User: How can a small helical binder grip a site on protein ElaA where acidic and basic side chains sit among exposed backbone groups and nonpolar patches?

The target sequence is: MEWTCKAFADLSTIELYQILQLRAAVFVVEQHCVYQDLDGKDLKGYHLIGWHNGAAVAYTRLLPKDVSYREQSIGRVVTAQTYRALGLGRVLMEQSIEASYRLFGKNPIRIGAQQHLKRFYESLGFQQASDVYEEDGIPHIEMVKS

The starting minibinder is: DERRERFLAIAREFVEDGFEAVEEYLDELSPKERRLFYIFKDGYDDSGETNEEILEDFEYAYDFMNR

Co-folded model of the target and the binder:
């Protein structure tokens, strides 16, 4: 598994295509999320990509302070379906936390999480920081790692 | 209610026997209810949660969406 982290302007057109293809495969095709995934924040972010055999199989978007939240954030957390039984989600989040610290400093990180993933994110040091809210028709919580 | 009981019965079979075991029953559910199975399908691979904890998450999400 090879990892890269690039600002939007440093992505090749092929890399950008593979990122968006992976996000669409997970959020739209698998999870049936009907929402505008291209929200304009990609231009402000760093794109952490996990590569296997030349394919993007894991991805997060790392945002600085004052883009989605006052805190720096990790979002668009996805893994390719064929890699999920291999513990890739934890590796991806560990890489993302470390990269966020390298890029933006060792400051609190905020995420928006599907409520059913609360225990997973708690195991990475995140704690619930909002009431439950509806997003995309299912319950979500914001969580902060201090 | 009968609808909630049916949903939770399908969710229990999902947590015990996997997505393929319930796939044919998903057409009985509303689109919103069906989406929970697509979302939860692989969401627990890394967390080590018990079947009962996963079922509690189905119950919570069902009650949340129908509040």
């Amino acid at each position: 598994m090879e990892w890269t982290c690039k600002a939007f302007a440093d992505l090749s057109t092929i890399e950008l295509y593979q990122i968006l293809q992976l996000r669409a495969a997970v959020f739209v095709v698998e999870q049936h999320c009907v929402y505008q995934d291209l929200d304009g924040k990609d231009l402000k972010g760093y794109h952490l990509i996990g590569w296997h055999n030349g394919a993007a199989v894991a991805y997060t978007r790392l945002l600085p302070k004052d883009v989605s939240y006052r805190e720096q954030s990790i979002g668009r957390v996805v893994t390719a379906q064929t890699y999920r039984a291999l513990g890739l989600g934890r590796v991806l989040m560990e890489q993302s936390i470390e990269a966020s610290y390298r890029l933006f400093g060792k400051n609190p990180i905020r995420i928006g999480a599907q409520q059913h993933l609360k225990r997973f994110y708690e195991s990475l040091g995140f704690q619930q920081a909002s009431d439950v809210y509806e997003e995309d028709g299912i319950p979500h919580i914001e969580m902060v790692k201090s | 209610d009968e609808r909630r009981e049916r949903f939770l019965a399908i969710a229990r079979e999902f947590v015990e026997d996997g997505f393929e075991a319930v796939e044919e029953y998903l057409d009985e559910l509303s689109p919103k209810e069906r989406r929970l199975f697509y979302i939860f399908k692989d969401g627990y691979d890394d967390s080590g949660e018990t079947n009962e904890e996963i079922l509690e998450d189905f119950e919570y999400a069902y009650d949340f969406m129908n509040r």

Model: It has to cover nonpolar surface while finding partners for the polar groups it shields from water. Every structure and outcome here is predicted, and none is measured. Mutations always refer to the binder, and each trial is compared with the reference, the best design so far.

User: Binder Arg35 hydrogen-bonds to the backbone of target Gln31, His32 and Asp136, while Phe40 touches target His116 and Ala61 target Pro139. Are p.Arg35Tyr, p.Phe40His and p.Ala61Val bad news for binding?

Model: Yes, the prediction is very bad news. No reliable bound arrangement emerges. Losing arginine's backbone bonds may matter, but the three effects cannot be separated.

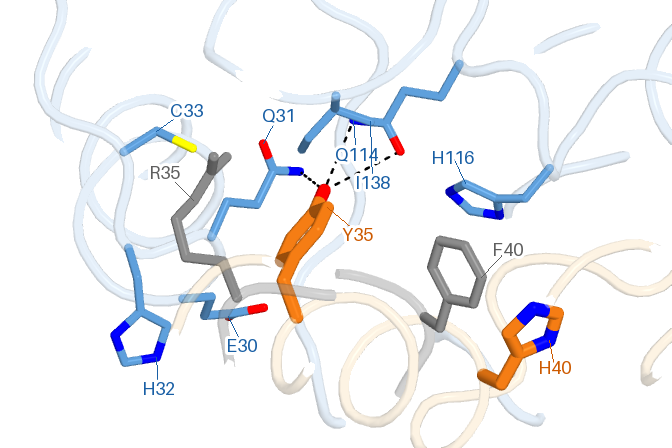
The mutations p.Arg35Tyr and p.Phe40His near target His32 and His116, with old side chains gray, new ones orange and target residues blue. In every panel, a dashed line is a polar contact in that particular model; the discussion ignores those that don't recur across predictions.

User: Binder Asp42 forms a salt bridge with target Arg84, and Tyr60 lies against target Gln115, Val132 and Pro139. Does a variant with p.Asp42Ser and p.Tyr60Phe lose or gain affinity?

Model: It gains predicted affinity and becomes the reference. Ser42 touches target Glu30 and hydrogen-bonds to Gln31 and, through its own backbone, Arg84. Phe60 keeps the tyrosine's contacts. A small neutral residue may suit the acidic Glu30 better, though either mutation could contribute.

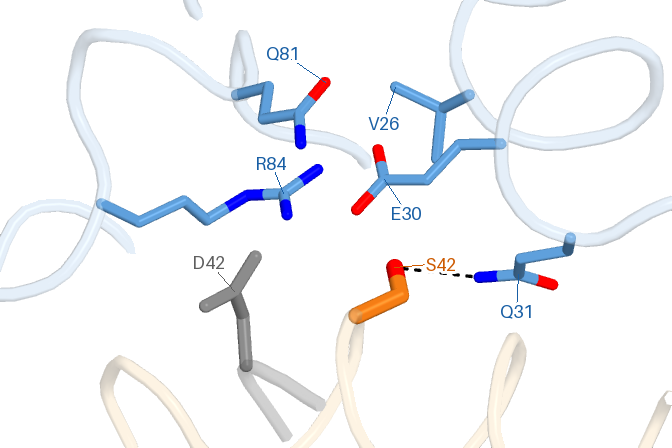
The p.Asp42Ser site beside target Glu30, Gln31 and Arg84.

User: Binder Arg35 holds the target backbone, Glu49 touches target Arg119, and Glu56 pairs with that arginine's charge. Would p.Arg35Met, p.Glu49Lys and p.Glu56Ser be an upgrade?

Model: No, a large predicted downgrade, with no trustworthy placement. Methionine cannot make arginine's hydrogen bonds, and lysine might repel target Arg119.

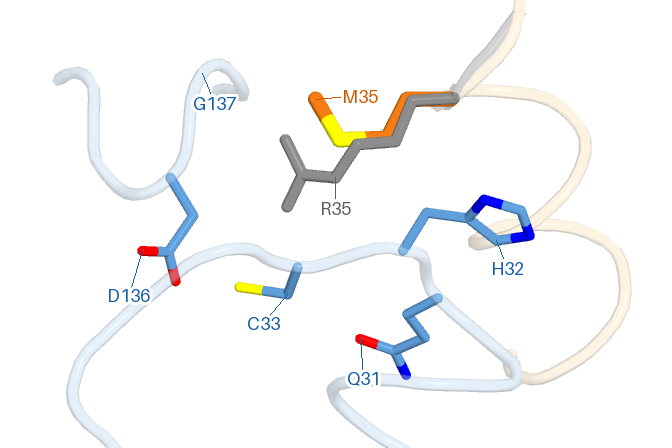
The p.Arg35Met site, overlaid on the reference pose, near target His32 and Asp136.

User: Binder Ser42 bonds to target Gln31, and Phe60 covers target Gln115, Val132 and Pro139. What happens with p.Ser42Tyr and p.Phe60Val?

Model: Predicted binding weakens. Tyr42 bonds to target Gln81 instead, and Val60 only grazes target Gln115. Tyrosine may be too long for its place, and valine too short.

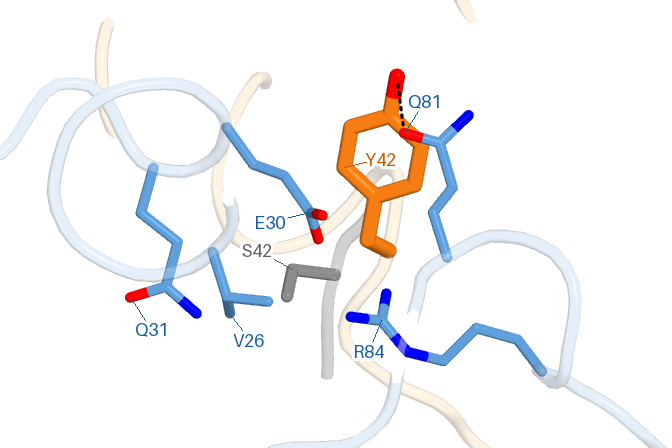
The p.Ser42Tyr site among target Glu30, Gln31 and Gln81.

User: Binder Phe40 and Asp57 touch target His116, Asp57 also pairs with target Arg119, and Phe64 covers target Val132, Tyr133, Glu134 and Pro139. Are p.Phe40His, p.Asp57Glu and p.Phe64Tyr bad news?

Model: Yes, modelled binding is weaker. His40 and Glu57 still meet target His116, and Tyr64 bonds to the target's Glu134 backbone. That may not repay losing the Asp57 salt bridge and the ring's contact with target Tyr133.

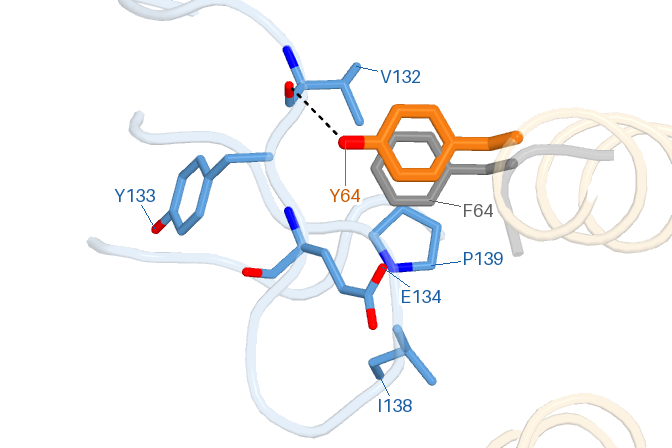
The p.Phe64Tyr site against target Val132, Glu134 and Pro139.

User: Binder Ile39 rests on target Gln31 and Ile138, and Ser42 on target Glu30 and Gln31. Do p.Ile39Ser and p.Ser42Gln lose or gain affinity?

Model: They lose computed affinity. Ser39 hydrogen-bonds to target Gln114 and His116, and Gln42 to target Gln31. However, the isoleucine's packing and some of binder Arg35's backbone bonds disappear, probably outweighing the new bonds.

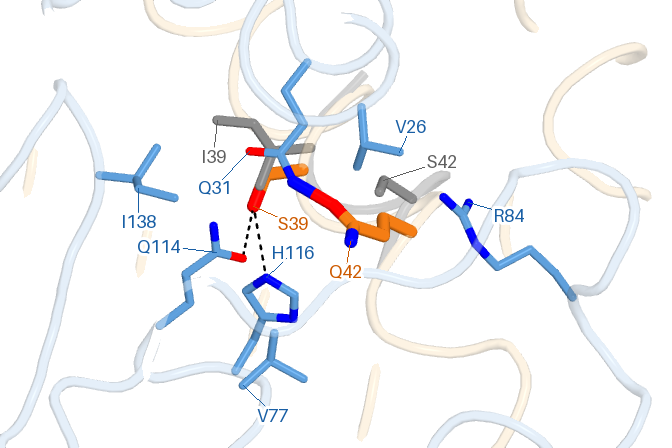
The p.Ser42Gln and p.Ile39Ser sites near target Gln31, Gln114 and His116.

User: Binder Phe40 touches target His116, while Ser47 and Met65 only brush target Phe120 and Gly137, respectively. Would p.Phe40Tyr, p.Ser47Thr and p.Met65Leu be an upgrade?

Model: Yes, a predicted upgrade, and all three enter the reference. Tyr40 stays on target His116, Thr47 settles against target Phe120, and Leu65 meets target Glu134. That glutamate also switches its salt bridge from binder Arg67 to Lys32. Closer packing plausibly helps, but no single mutation can be credited.

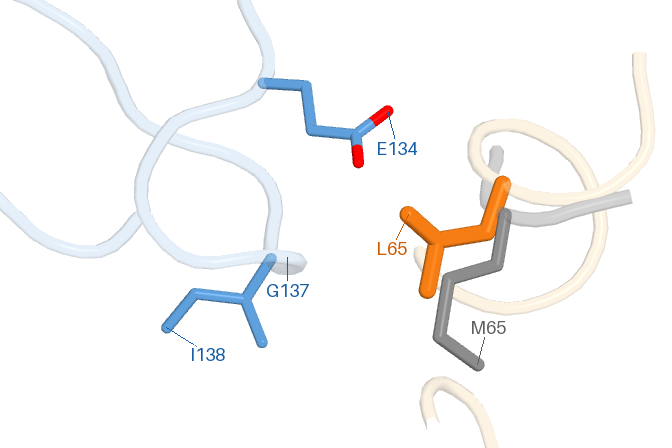
The p.Met65Leu site near target Glu134, Gly137 and Ile138.

User: Binder Tyr44 leans on target His116, and Thr47 on target Phe120. What happens with p.Tyr44Asn and p.Thr47Ile?

Model: Predicted binding is roughly unchanged, so the reference stays. Asn44 finds no lasting partner, while Ile47 reaches both target Leu117 and Phe120. The loss and gain may cancel.

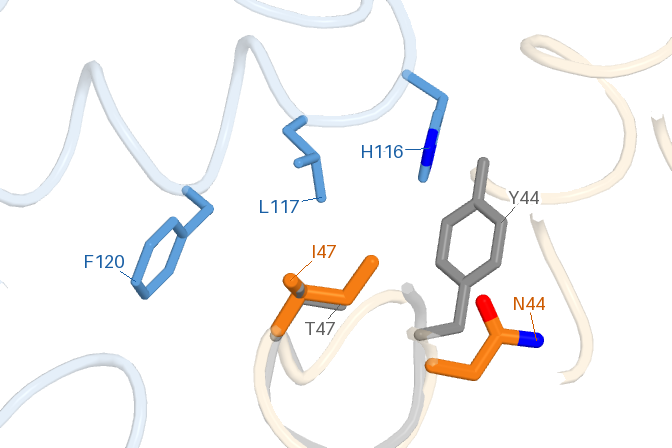
The p.Thr47Ile and p.Tyr44Asn sites beside target His116, Leu117 and Phe120.

User: Binder Ser42 now bonds to target Glu30 and Gln31, Glu56 pairs with target Arg119, and Ala61 touches target Pro139. Are p.Ser42Glu, p.Glu56Gln and p.Ala61Met bad news?

Model: Yes, binding is expected to be far weaker. Glu42 pairs with target Arg84 but lies close to the negative Glu30, and Gln56 hardly reaches target Arg119. Repulsion and the lost salt bridge probably outweigh Met61's added contact with target His116.

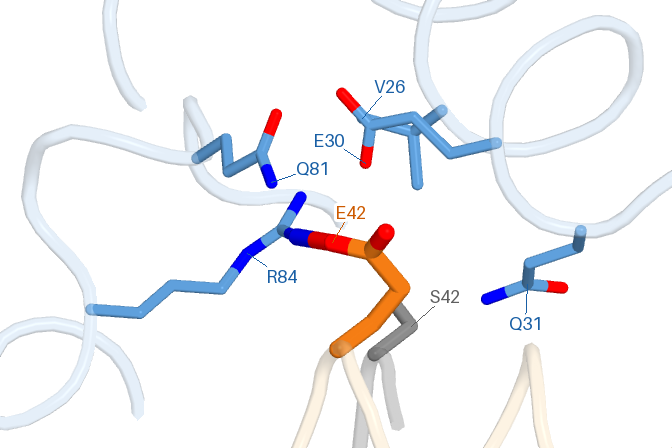
The p.Ser42Glu site near target Glu30 and Arg84.

User: Binder Arg35 bonds to the backbone of target His32 and Asp136, and Asp45 touches target Arg84 and Ala85. Do p.Arg35Gln and p.Asp45His lose or gain affinity?

Model: They lose predicted affinity. Gln35 bonds to the backbone of target Gln31 and Asp136 but no longer rests on His32 and Cys33, and His45 makes no stable contact. Reduced packing at either position could be responsible.

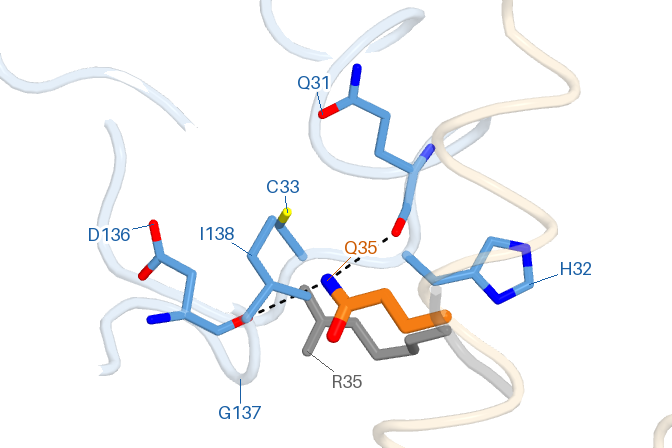
The p.Arg35Gln site beside target Gln31, His32 and Asp136.

User: Binder Tyr38 touches target Gln31 and His32, and Ile39 target Gln31, His116 and Ile138. Asp45 meets target Arg84, and Glu53 pairs with target Arg119. Would p.Tyr38Leu, p.Ile39Leu, p.Asp45Leu and p.Glu53Trp be an upgrade?

Model: No, a steep modelled downgrade. Leu45 moves to target Val77, Leu117 and Phe120, while Leu38 loses target Gln31, Leu39 loses target His116, and Trp53 cannot keep the salt bridge. The new nonpolar contacts may come at the price of a shifted, poorer fit.

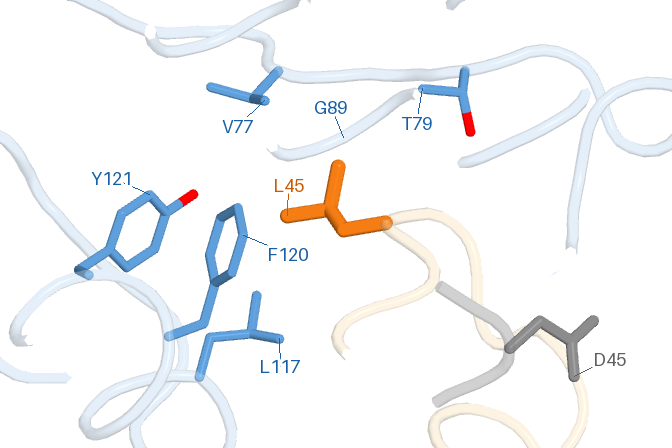
The p.Asp45Leu site near target Val77, Leu117 and Phe120, with the old binder overlaid on the new pose.

User: Beside Arg35 and its bonds to the target backbone, binder Leu36 touches target Ile138. What happens with p.Arg35Gln and p.Leu36Met?

Model: Computed binding gets weaker. Gln35 bonds to the backbone of target Gln31 and His32 but misses Asp136, and Met36 only skims target Ile138. Both glutamine trials suggest that arginine spans this gap better, though neither isolates it.

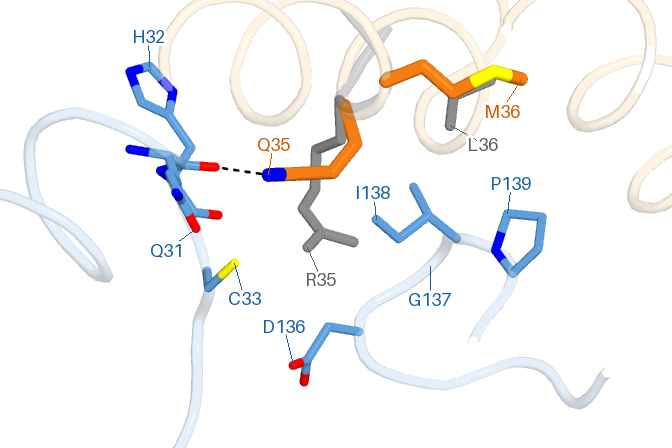
The p.Arg35Gln and p.Leu36Met sites near target His32, Asp136 and Ile138.

User: Binder Tyr40 and Tyr44 both touch target His116, and Ser42 bonds to target Glu30 and Gln31. Are p.Tyr40Glu, p.Ser42Asn and p.Tyr44Phe bad news?

Model: Yes, predicted binding falls sharply. With no dependable complex to inspect, losing the ring at binder position 40 and crowding position 42 are only possible causes.

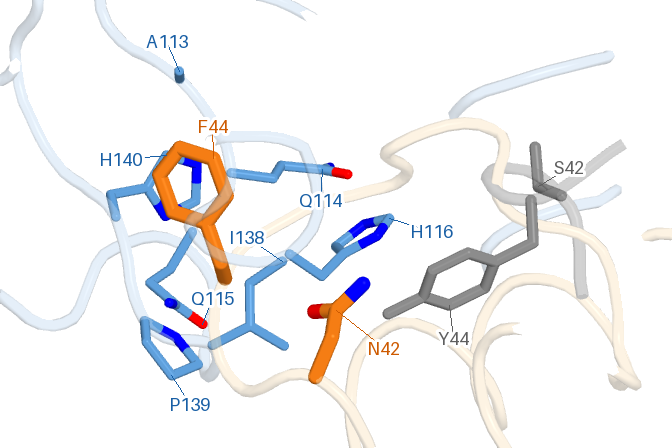
The p.Tyr44Phe and p.Ser42Asn sites, overlaid on the reference pose, with target Gln114, His116 and Ile138.

User: Binder Lys32 pairs with target Glu134, and Glu49 with target Arg119. Leu36 touches target Ile138, and Asp45 target Arg84 and Ala85. Do p.Lys32Glu, p.Leu36Glu, p.Asp45His and p.Glu49Gln lose or gain affinity?

Model: They lose a great deal of predicted affinity, and the binder's placement becomes uncertain. The new glutamates might be repelled by target Glu134 and Asp136.

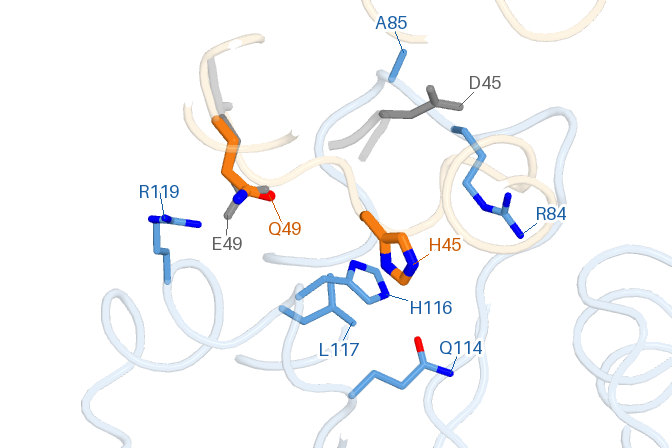
The p.Asp45His and p.Glu49Gln sites, overlaid on the reference pose, with target Arg84 and Arg119.

User: Binder Arg35 grips the target backbone, while Asp57 touches target His116 and pairs with Arg119. Would p.Arg35Trp and p.Asp57His be an upgrade?

Model: No, a major predicted downgrade, without a convincing bound structure. The rings presumably cannot replace the polar interactions of the two charged side chains.

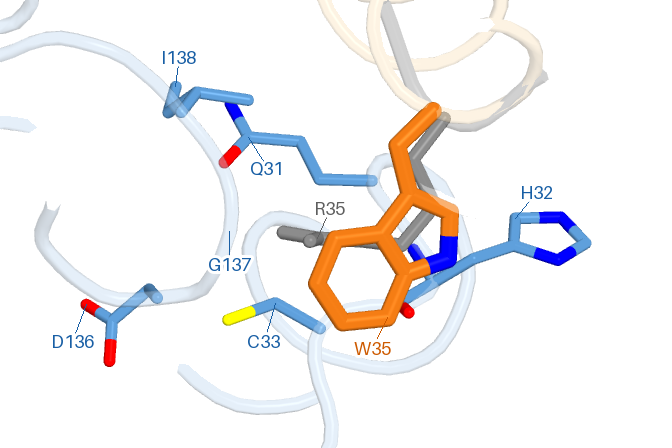
The p.Arg35Trp site near target His32, Cys33 and Asp136.

User: Binder Lys32 pairs with target Glu134, and Phe64 covers target Val132, Tyr133, Glu134 and Pro139. What happens with p.Lys32Glu and p.Phe64Trp?

Model: Modelled binding weakens. Glu32 has no consistent partner, and Trp64 keeps the ring's contacts except target Glu134. Losing the lysine's salt bridge is a plausible cause, though binder Ser42 and Glu49 lose polar interactions too.

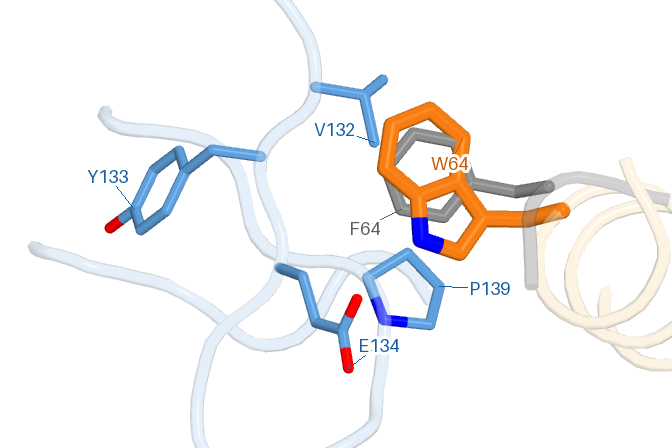
The p.Phe64Trp site against target Val132, Tyr133 and Pro139.

User: Binder Ile39 touches target Gln31, His116 and Ile138, and Asp45 target Arg84 and Ala85. Glu53 pairs with target Arg119, and Phe64 covers the target's Val132 patch. Are p.Ile39Val, p.Asp45Glu, p.Glu53Asn and p.Phe64Trp bad news?

Model: No, the prediction is good news, and all four join the reference. Glu45 forms a salt bridge with target Arg84 and a backbone-to-backbone bond with Ala85, despite approaching target Glu30. Val39 keeps target Gln31 and Ile138, Asn53 touches target Arg119 without a salt bridge, and Trp64 packs as in the previous trial. Glutamate's longer reach may help, but its effect is not isolated.

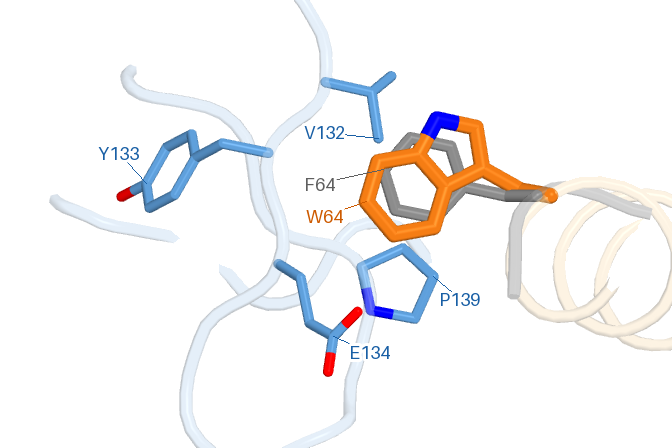
The p.Phe64Trp site with target Val132, Tyr133, Glu134 and Pro139.

User: Binder Lys41 grazes target Gln81, Asp46 bonds to target Thr79 and touches Arg84, and Asp57 pairs with target Arg119. Do p.Lys41Leu, p.Asp46Phe and p.Asp57Leu lose or gain affinity?

Model: Computed affinity drops heavily, and no credible arrangement is found. These nonpolar replacements probably leave polar target groups without partners.

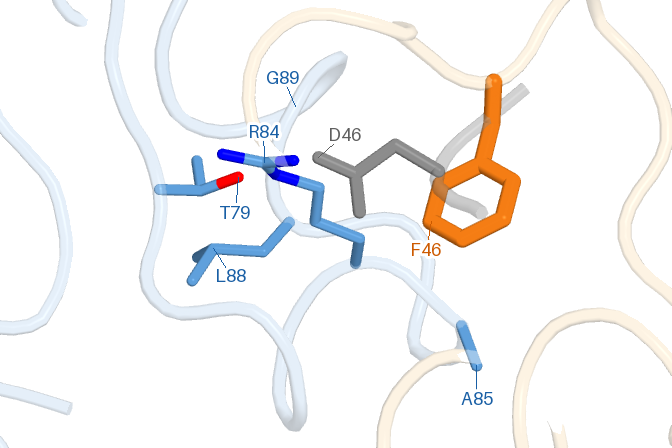
The p.Asp46Phe site near target Thr79, Arg84 and Ala85.

User: Which design comes out best overall?

Model: The one carrying p.Ile39Val, p.Phe40Tyr, p.Asp42Ser, p.Asp45Glu, p.Ser47Thr, p.Glu53Asn, p.Tyr60Phe, p.Phe64Trp and p.Met65Leu. It is predicted to bind far better than the start, with a confidently modelled interface.

Its sequence is: DERRERFLAIAREFVEDGFEAVEEYLDELSPKERRLFYVYKSGYEDTGETNENILEDFEFAYDWLNR

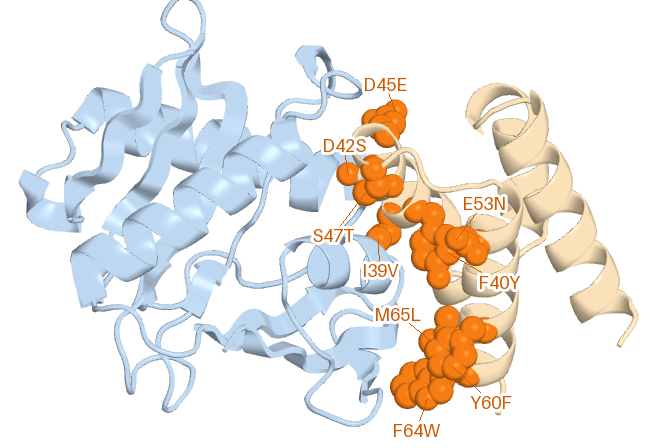
The whole final complex, with the target pale blue, the binder pale orange and side chains that differ from the start as orange spheres.

User: What does this target want from a binder?

Model: Since the mutations come in groups, each preference is an inference. On the binder's third helix, the predictions favor Arg35 bridging the target backbone at His32 and Asp136, and a small, neutral Ser42 beside target Glu30. They favor complementary charges, with Lys32 facing target Glu134, Glu45 facing target Arg84, and the fourth helix's Glu56 and Asp57 facing target Arg119. Asp46 supplies a polar partner for target Thr79.

For packing, they favor aliphatic Leu36 and Val39 on target Ile138, aromatic Tyr38 and Tyr40 on target His32 and His116, and a branched residue at 47 on target Phe120. Large rings at 60 and 64 cover the patch around target Val132. They disfavor replacing Arg35, placing bulk or negative charge at 42, putting acids at 32 or 36, and trading the binder's interface acids for nonpolar side chains.